An antibody Fv against a DUF2007 domain-containing protein

A threonine in a loop of the target, a DUF2007 domain-containing protein from Muribaculaceae, sits ringed by the starting antibody's heavy-chain side chains. The rest of the site spreads across neighbouring strands and helices. All structures and binding effects here are predicted by computation, and none is measured.

Target, possibly one domain of the protein: MKQNHDPVVLLATYTSQPEAHAVKGMLEANGIVCTVSDELMSTIYGGIGAFPARLYVLRSQLALAQQLLAEHNDV

Starting Fv: VH: EVQLVESGGGLVKPGGSLRLSCAASGYTSDKYYTHWVRQAPGKGLEWIGYIDLENDVTHYNEKFKTRFTISVDKAKNSAYLQMNSLRAEDTAVYYCTRSKKYLLAFLYWGQGTLVTVSS VL: DIQMTQSPSSLSASVGDRVTITCRASEDILYSLAWYQQKPGKVPKLLIYDADFLHTGVPSRFSGTGSGTDYTLTISSLQPEDVATYFCQQAYDPPYTFGQGTKLEIK

Structure prediction before any mutation:
Amino acid sequence: MKQNHDPVVLLATYTSQPEAHAVKGMLEANGIVCTVSDELMSTIYGGIGAFPARLYVLRSQLALAQQLLAEHNDV
Amino acid sequence: EVQLVESGGGLVKPGGSLRLSCAASGYTSDKYYTHWVRQAPGKGLEWIGYIDLENDVTHYNEKFKTRFTISVDKAKNSAYLQMNSLRAEDTAVYYCTRSKKYLLAFLYWGQGTLVTVSS
Amino acid sequence: DIQMTQSPSSLSASVGDRVTITCRASEDILYSLAWYQQKPGKVPKLLIYDADFLHTGVPSRFSGTGSGTDYTLTISSLQPEDVATYFCQQAYDPPYTFGQGTKLEIK
Repeated sequence: MKQNHDPVVLLATYTSQPEAHAVKGMLEANGIVCTVSDELMSTIYGGIGAFPARLYVLRSQLALAQQLLAEHNDV
Repeated sequence: EVQLVESGGGLVKPGGSLRLSCAASGYTSDKYYTHWVRQAPGKGLEWIGYIDLENDVTHYNEKFKTRFTISVDKAKNSAYLQMNSLRAEDTAVYYCTRSKKYLLAFLYWGQGTLVTVSS
Repeated sequence: DIQMTQSPSSLSASVGDRVTITCRASEDILYSLAWYQQKPGKVPKLLIYDADFLHTGVPSRFSGTGSGTDYTLTISSLQPEDVATYFCQQAYDPPYTFGQGTKLEIK
């Protein structure tokens, strides 16, 4: 029996690909491992009813990532 | 903290239209999604869609996409739900709610506004 | 669409009892699960987000657990003011869907 010790979880959903990637860059600069998805769908559809850009992190880093985002959004 | 107040509910005939408003006060920020959620009498909750307050991009539950439109007037700190081609099954209390983009739960709820669709 | 199934649909328990309510998603939702309390005649109120994070101001007798498709809300010692309908909601993939609710009553 082996459990996943640090699964991937959803941190945030953005309607703007540039915003998602800016947040990813900020989080990575602070040592957060993260990935953006749905980038291709937004490009294909030209932004019409844009698919959300989802940002994923490791579960162990979720609380810290949320704290970093709270500090940046509230400034 | 933000406070949300819905208005514009009422009685409307099948096939009619109605525009709901959601006024925000208190601490306000464009870093939220404003959602519309409804609850038929004695029933569960159903998500309708949201609008990104920063760029006005919307996402809809496909069930409502052809009849319902979400919009925002940032100058009035208000969001709107335009409902067209109303049916009896649309009878519900309509809530506006807000979530953060990085905290995907409905943090703030208005008191709701009742829409009744009946002959 | 991700279907959310709650059980039981209703529950009657005594003050002081440990109460558990379960929620099952039709697919893995990666901990993106919230719990809401709706007291009679009131609007829903957030209790738990991201499966196990307690929202500010919520009493510590409430807790969440789970992973994958199976999630649980626990009230460690039921209080009279906990009479409500409880809803789970997945926040993983739109349309964001709710469980059908669990009505909790005091014996």

Binder residues carry HC or LC for heavy or light chain, and unprefixed residues belong to the target. Numbering runs sequentially along each chain and follows no antibody scheme.

1. The first edit is LC D52E, at a CDR-L2 aspartate that forms a salt bridge with target R59. The binder is predicted to show a large loss in affinity relative to the starting design, which remains the running best. No reliable pose emerges. Since the charge is conserved, the extra methylene may spoil the geometry of the pair.

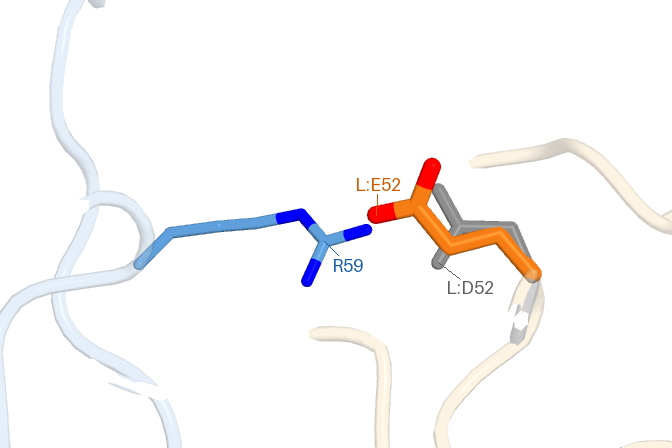
LC D52E, overlaid on the earlier pose, by target R59, with the old side chain gray, the new one orange and the target blue. Here and below, any dashes link polar atoms that lie close in one sampled model; only those that persist from model to model count as bonds in the text.

2. HC Y102G removes a CDR-H3 ring that lies against the target's helical Q66, L69 and A70. Predicted affinity is lower, and the edit is dropped. The glycine takes over the backbone hydrogen bond to T13 from HC K101, which also leaves Y14. New contacts elsewhere apparently cannot replace the ring's packing.

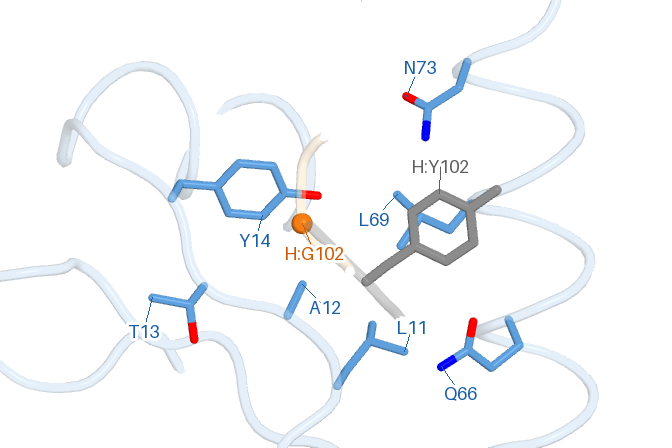
HC Y102G with target T13, Y14, Q66 and L69.

3. HC D52Y/LC L30Y replaces an aspartate hydrogen-bonded to T15 and a leucine resting on Y56. Modelled binding falls sharply, and the pair is discarded. The complex has no dependable pose. A bulky ring might crowd T15, but the two edits cannot be judged separately.

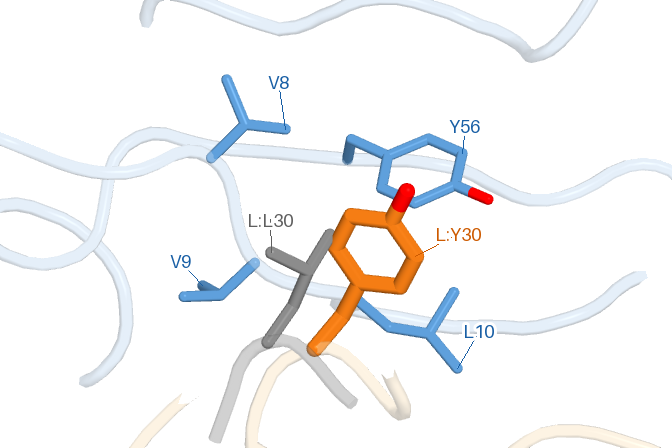
LC L30Y with target V8, V9, L10 and Y56.

4. HC K101E changes a CDR-H3 lysine that pairs with E19, leans on Y14 and bonds backbone to backbone with T13. A large loss in affinity is expected, so the lysine stays. The model cannot place this variant with confidence. Reversing the charge probably turns attraction to E19 into repulsion.

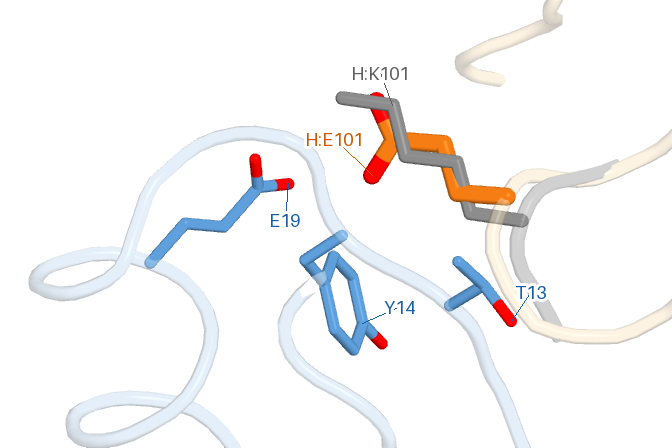
HC K101E, overlaid on the earlier pose, with target T13, Y14 and E19.

5. LC D52W puts an indole in place of the aspartate paired with R59. Computed affinity is far lower, and the edit is set aside. No trustworthy pose results. Tryptophan can stack on arginine, but here it seems a poor substitute for a compact carboxylate.

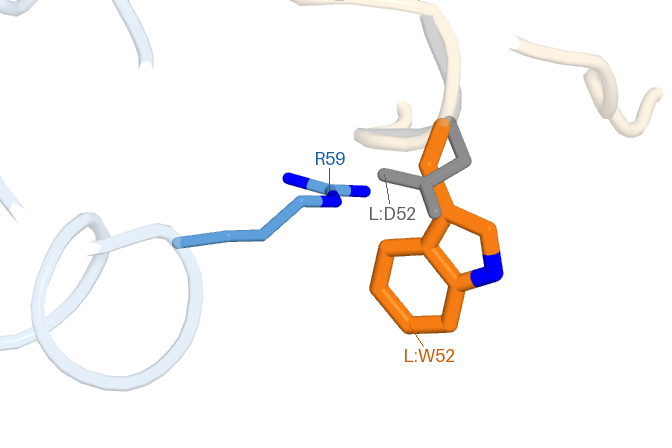
LC D52W, overlaid on the earlier pose, with target R59.

6. LC D52I gives the same partner of R59 a branched hydrocarbon side chain. Predicted binding drops steeply, and aspartate is retained. The pose is again uncertain. Taken together, the three substitutions suggest that this position needs both negative charge and short reach.

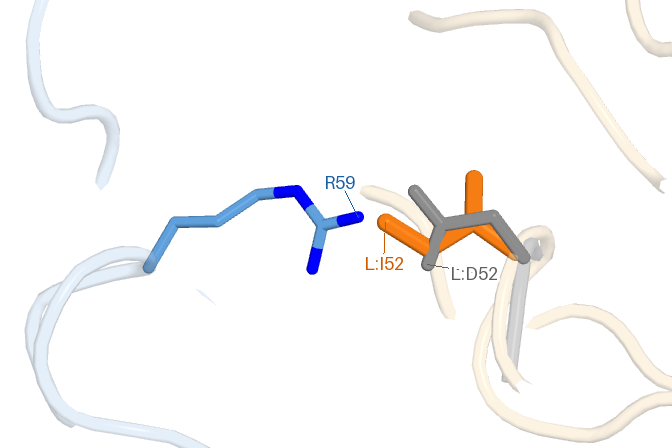
LC D52I, overlaid on the earlier pose, with target R59.

7. HC L103I moves the branch point of a CDR-H3 leucine that only grazes L11. The binder is predicted to show a large gain in affinity, and this variant becomes the running best. The isoleucine merely brushes Q66, so contacts do not explain the gain. Branching nearer the backbone may steady the loop.

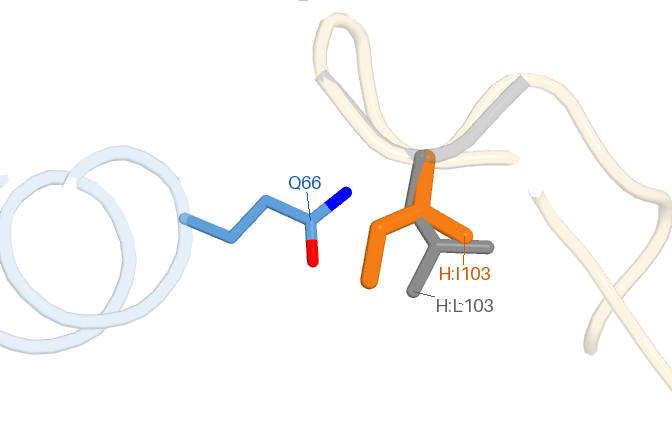
HC L103I with target Q66.

8. HC E54S replaces a CDR-H2 glutamate lying near the like-charged E19. Expected affinity is about the same, and the running best stands. Serine makes no lasting contact with the target. The repulsion it removes is presumably weak, perhaps screened by water.

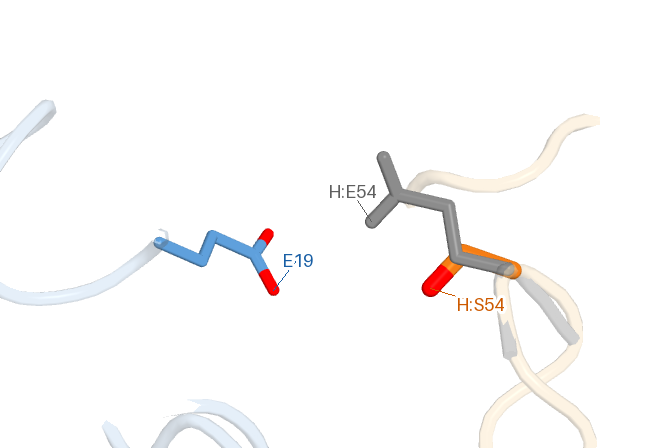
HC E54S with target E19.

9. HC Y33L alters a CDR-H1 tyrosine that packs against T13 and T15 and hydrogen-bonds to the T13 backbone. Modelled binding goes down a long way, so tyrosine stays. Leucine keeps no stable hold on the target, probably because it lacks both the ring's reach and its hydroxyl.

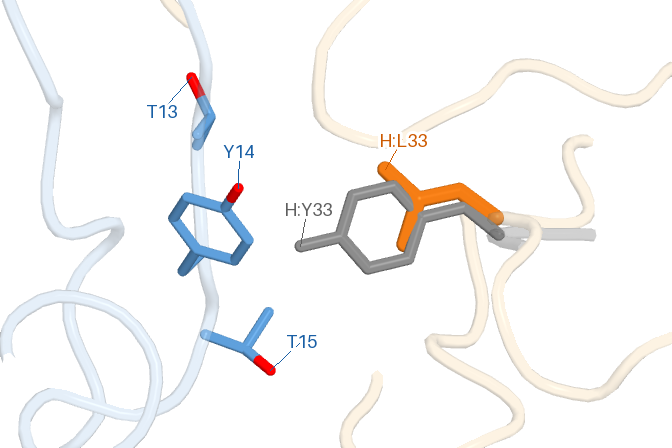
HC Y33L with target T13, Y14 and T15.

10. LC L30N/D93N places amides at the leucine on Y56 and at a CDR-L3 aspartate salt-bridged to R54. The prediction is a gain in affinity, and both edits enter the running best. LC N30 packs on V9 and hydrogen-bonds to the backbone of V8 and L10, while LC N93 holds R54 through a hydrogen bond. HC L104 loses touch with T13. An amide suits exposed strand backbone, but neither edit can be credited alone.

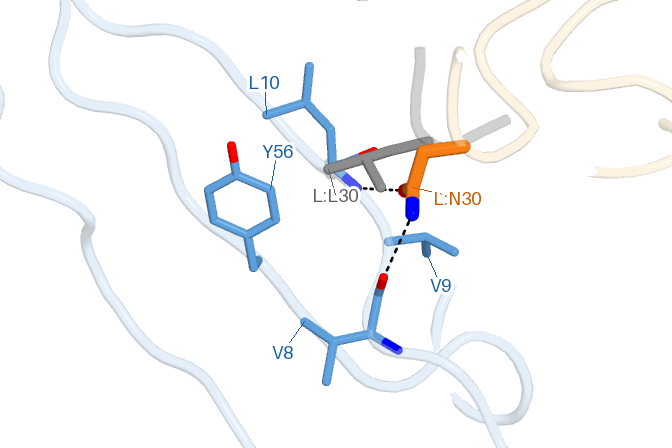
LC L30N with target V8, V9, L10 and Y56.

11. LC N30F exchanges that asparagine, with its contacts along V8, V9 and L10, for an aromatic ring. Predicted affinity is essentially unchanged, and asparagine is kept. Phenylalanine packs against V9 and Y56, and its backbone bonds to that of L10. LC S32, LC Y92 and HC L104 gain packing, while HC Y102 loses its contact with L11 and its bond to A70. These exchanges appear to cancel.

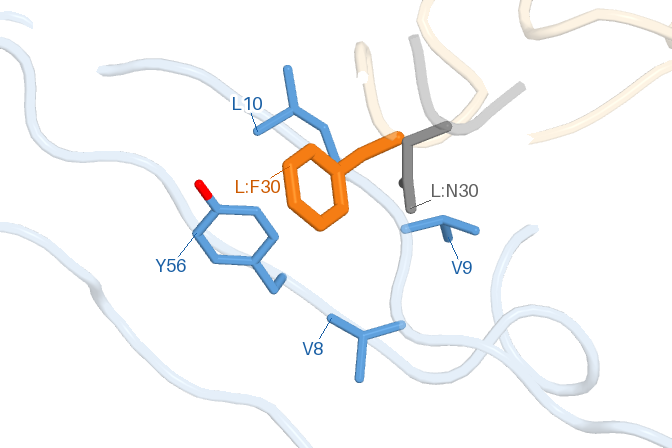
LC N30F with target V8, V9, L10 and Y56.

12. HC E54K/LC Y31H changes the glutamate near E19 and a CDR-L1 tyrosine lying across P7, V9 and R59. Computed binding goes down, and neither edit is kept. The lysine forms a salt bridge with E19, but the histidine retains only V9. The lost packing plausibly outweighs the new ion pair, although this round does not separate them.

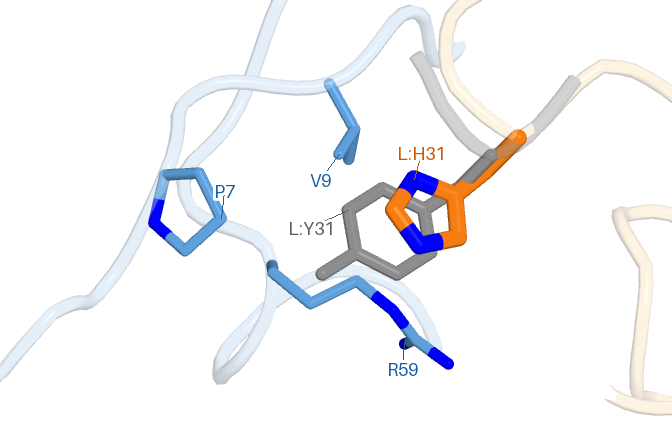
LC Y31H with target P7, V9 and R59.

13. LC Y31Q substitutes a flexible amide for the same ring over P7, V9 and R59. The binder is expected to show a large loss in affinity, and the running best is unchanged. No credible pose is found. This single edit supports the inference that the patch needs a broad aromatic face.

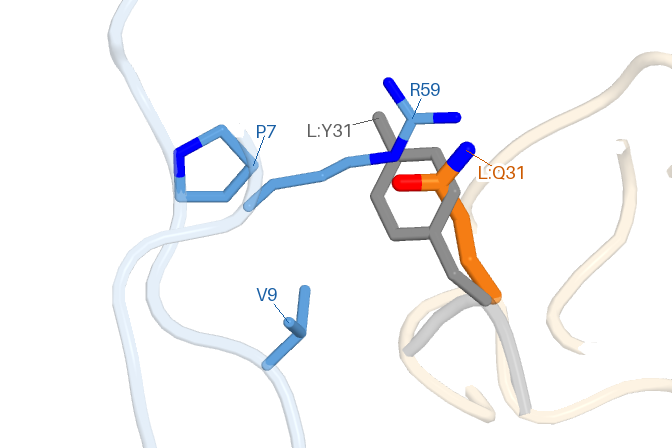
LC Y31Q, overlaid on the earlier pose, with target P7, V9 and R59.

14. HC Y27D/D52K alters a CDR-H1 tyrosine that skims D74 and the CDR-H2 aspartate bonded to T15. Predicted affinity is much lower, and both edits are dropped. The placement of the complex is unreliable. Lysine may be too long beside T15, and the new aspartate may repel D74; either could be responsible.

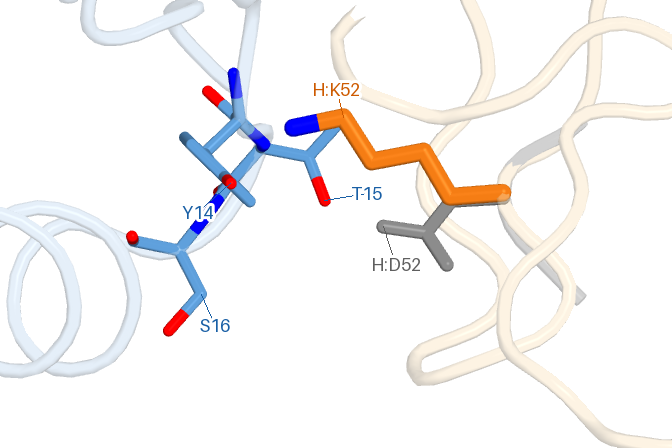
HC D52K, overlaid on the earlier pose, with target Y14, T15 and S16.

15. HC N55Q/Y102H lengthens an asparagine hydrogen-bonded to T15 and shrinks the ring that now covers L11, Q66, L69 and A70 and bonds to the A70 backbone. Modelled binding falls heavily, and the pair is not carried forward. Glutamine rests on S16, giving up the T15 bond. Histidine packs on A12 and L69, with a backbone-mediated bond to Q66. Both the lost bond and the reduced helix coverage may contribute.

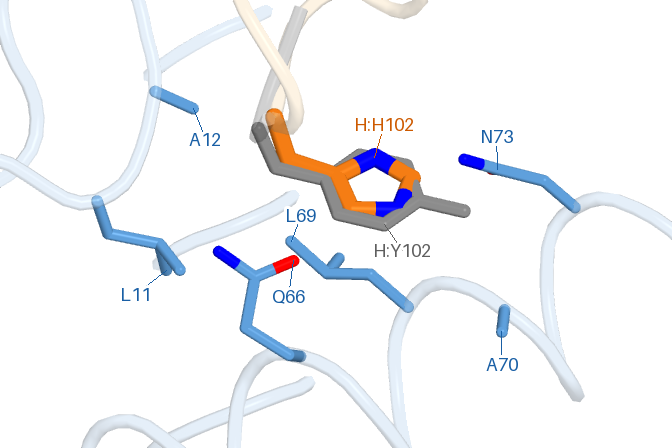
HC Y102H with target L11, A12, Q66, L69 and A70.

16. LC Y92F removes the hydroxyl from a CDR-L3 tyrosine that packs on L10 and bonds to R54 through its own backbone. The prediction is parity in affinity with the running best, which stays in place. Phenylalanine preserves both contacts, though HC Y33 stops packing on T13. The hydroxyl appears dispensable.

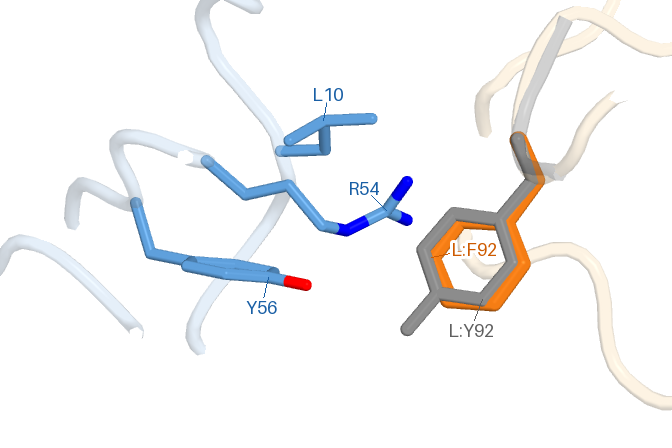
LC Y92F with target L10, R54 and Y56.

17. LC A91H enlarges a CDR-L3 alanine that scarcely reaches L10. Predicted affinity is higher, and the variant becomes the running best. Histidine hardly meets L10 either, so its effect is probably indirect. HC Y33 trades packing on T13 for a further hydrogen bond to it, HC D52 is no longer close to the like-charged E19, and LC N30 loses its bond to L10.

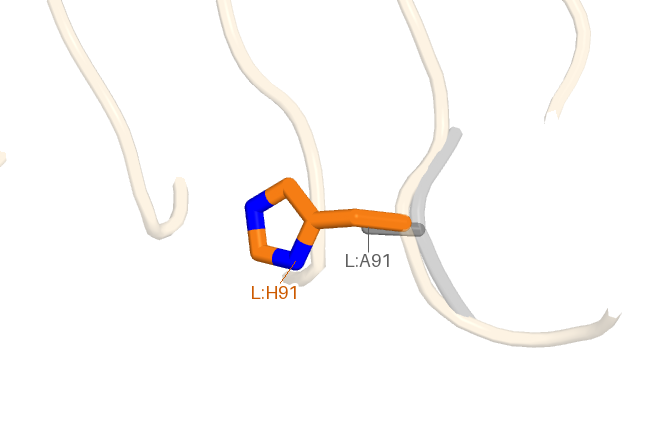
Close-up of LC A91H, with no target residue near enough to be drawn.

The best design overall carries HC L103I and LC L30N/A91H/D93N. It has a confidently modelled interface and is predicted to bind far better than the starting Fv.

Final Fv: VH: EVQLVESGGGLVKPGGSLRLSCAASGYTSDKYYTHWVRQAPGKGLEWIGYIDLENDVTHYNEKFKTRFTISVDKAKNSAYLQMNSLRAEDTAVYYCTRSKKYILAFLYWGQGTLVTVSS VL: DIQMTQSPSSLSASVGDRVTITCRASEDINYSLAWYQQKPGKVPKLLIYDADFLHTGVPSRFSGTGSGTDYTLTISSLQPEDVATYFCQQHYNPPYTFGQGTKLEIK

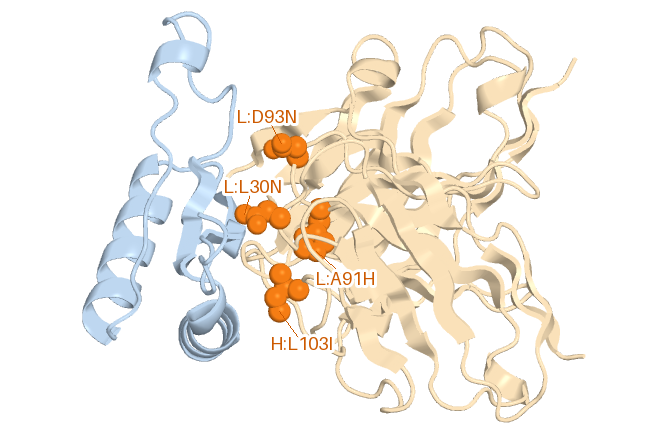
The final complex, with the target pale blue, the binder pale orange and the side chains that differ from the start as orange spheres.

Against this target, the predictions favor two charged anchors: a short carboxylate at LC 52 for R59 and a lysine at HC 101 for E19. They favor tyrosines at HC 33 beside T13 and T15, at HC 102 against the Q66–A70 helix, and at LC 31 over P7, V9 and R59. Compact hydrogen-bonding residues at HC 52 and HC 55 appear to suit T15, although they change only in paired edits.

There is more latitude elsewhere. LC 30 accepts asparagine or phenylalanine, LC 92 tyrosine or phenylalanine, and HC 54 glutamate or serine. Neutral asparagine at LC 93 can still engage R54. Isoleucine at HC 103 and histidine at LC 91 are favored despite minimal target contact, perhaps because they shape the loops. The changes to avoid are lengthening or neutralizing the partner of R59, reversing the charge of HC K101, and replacing the anchoring tyrosines with smaller side chains.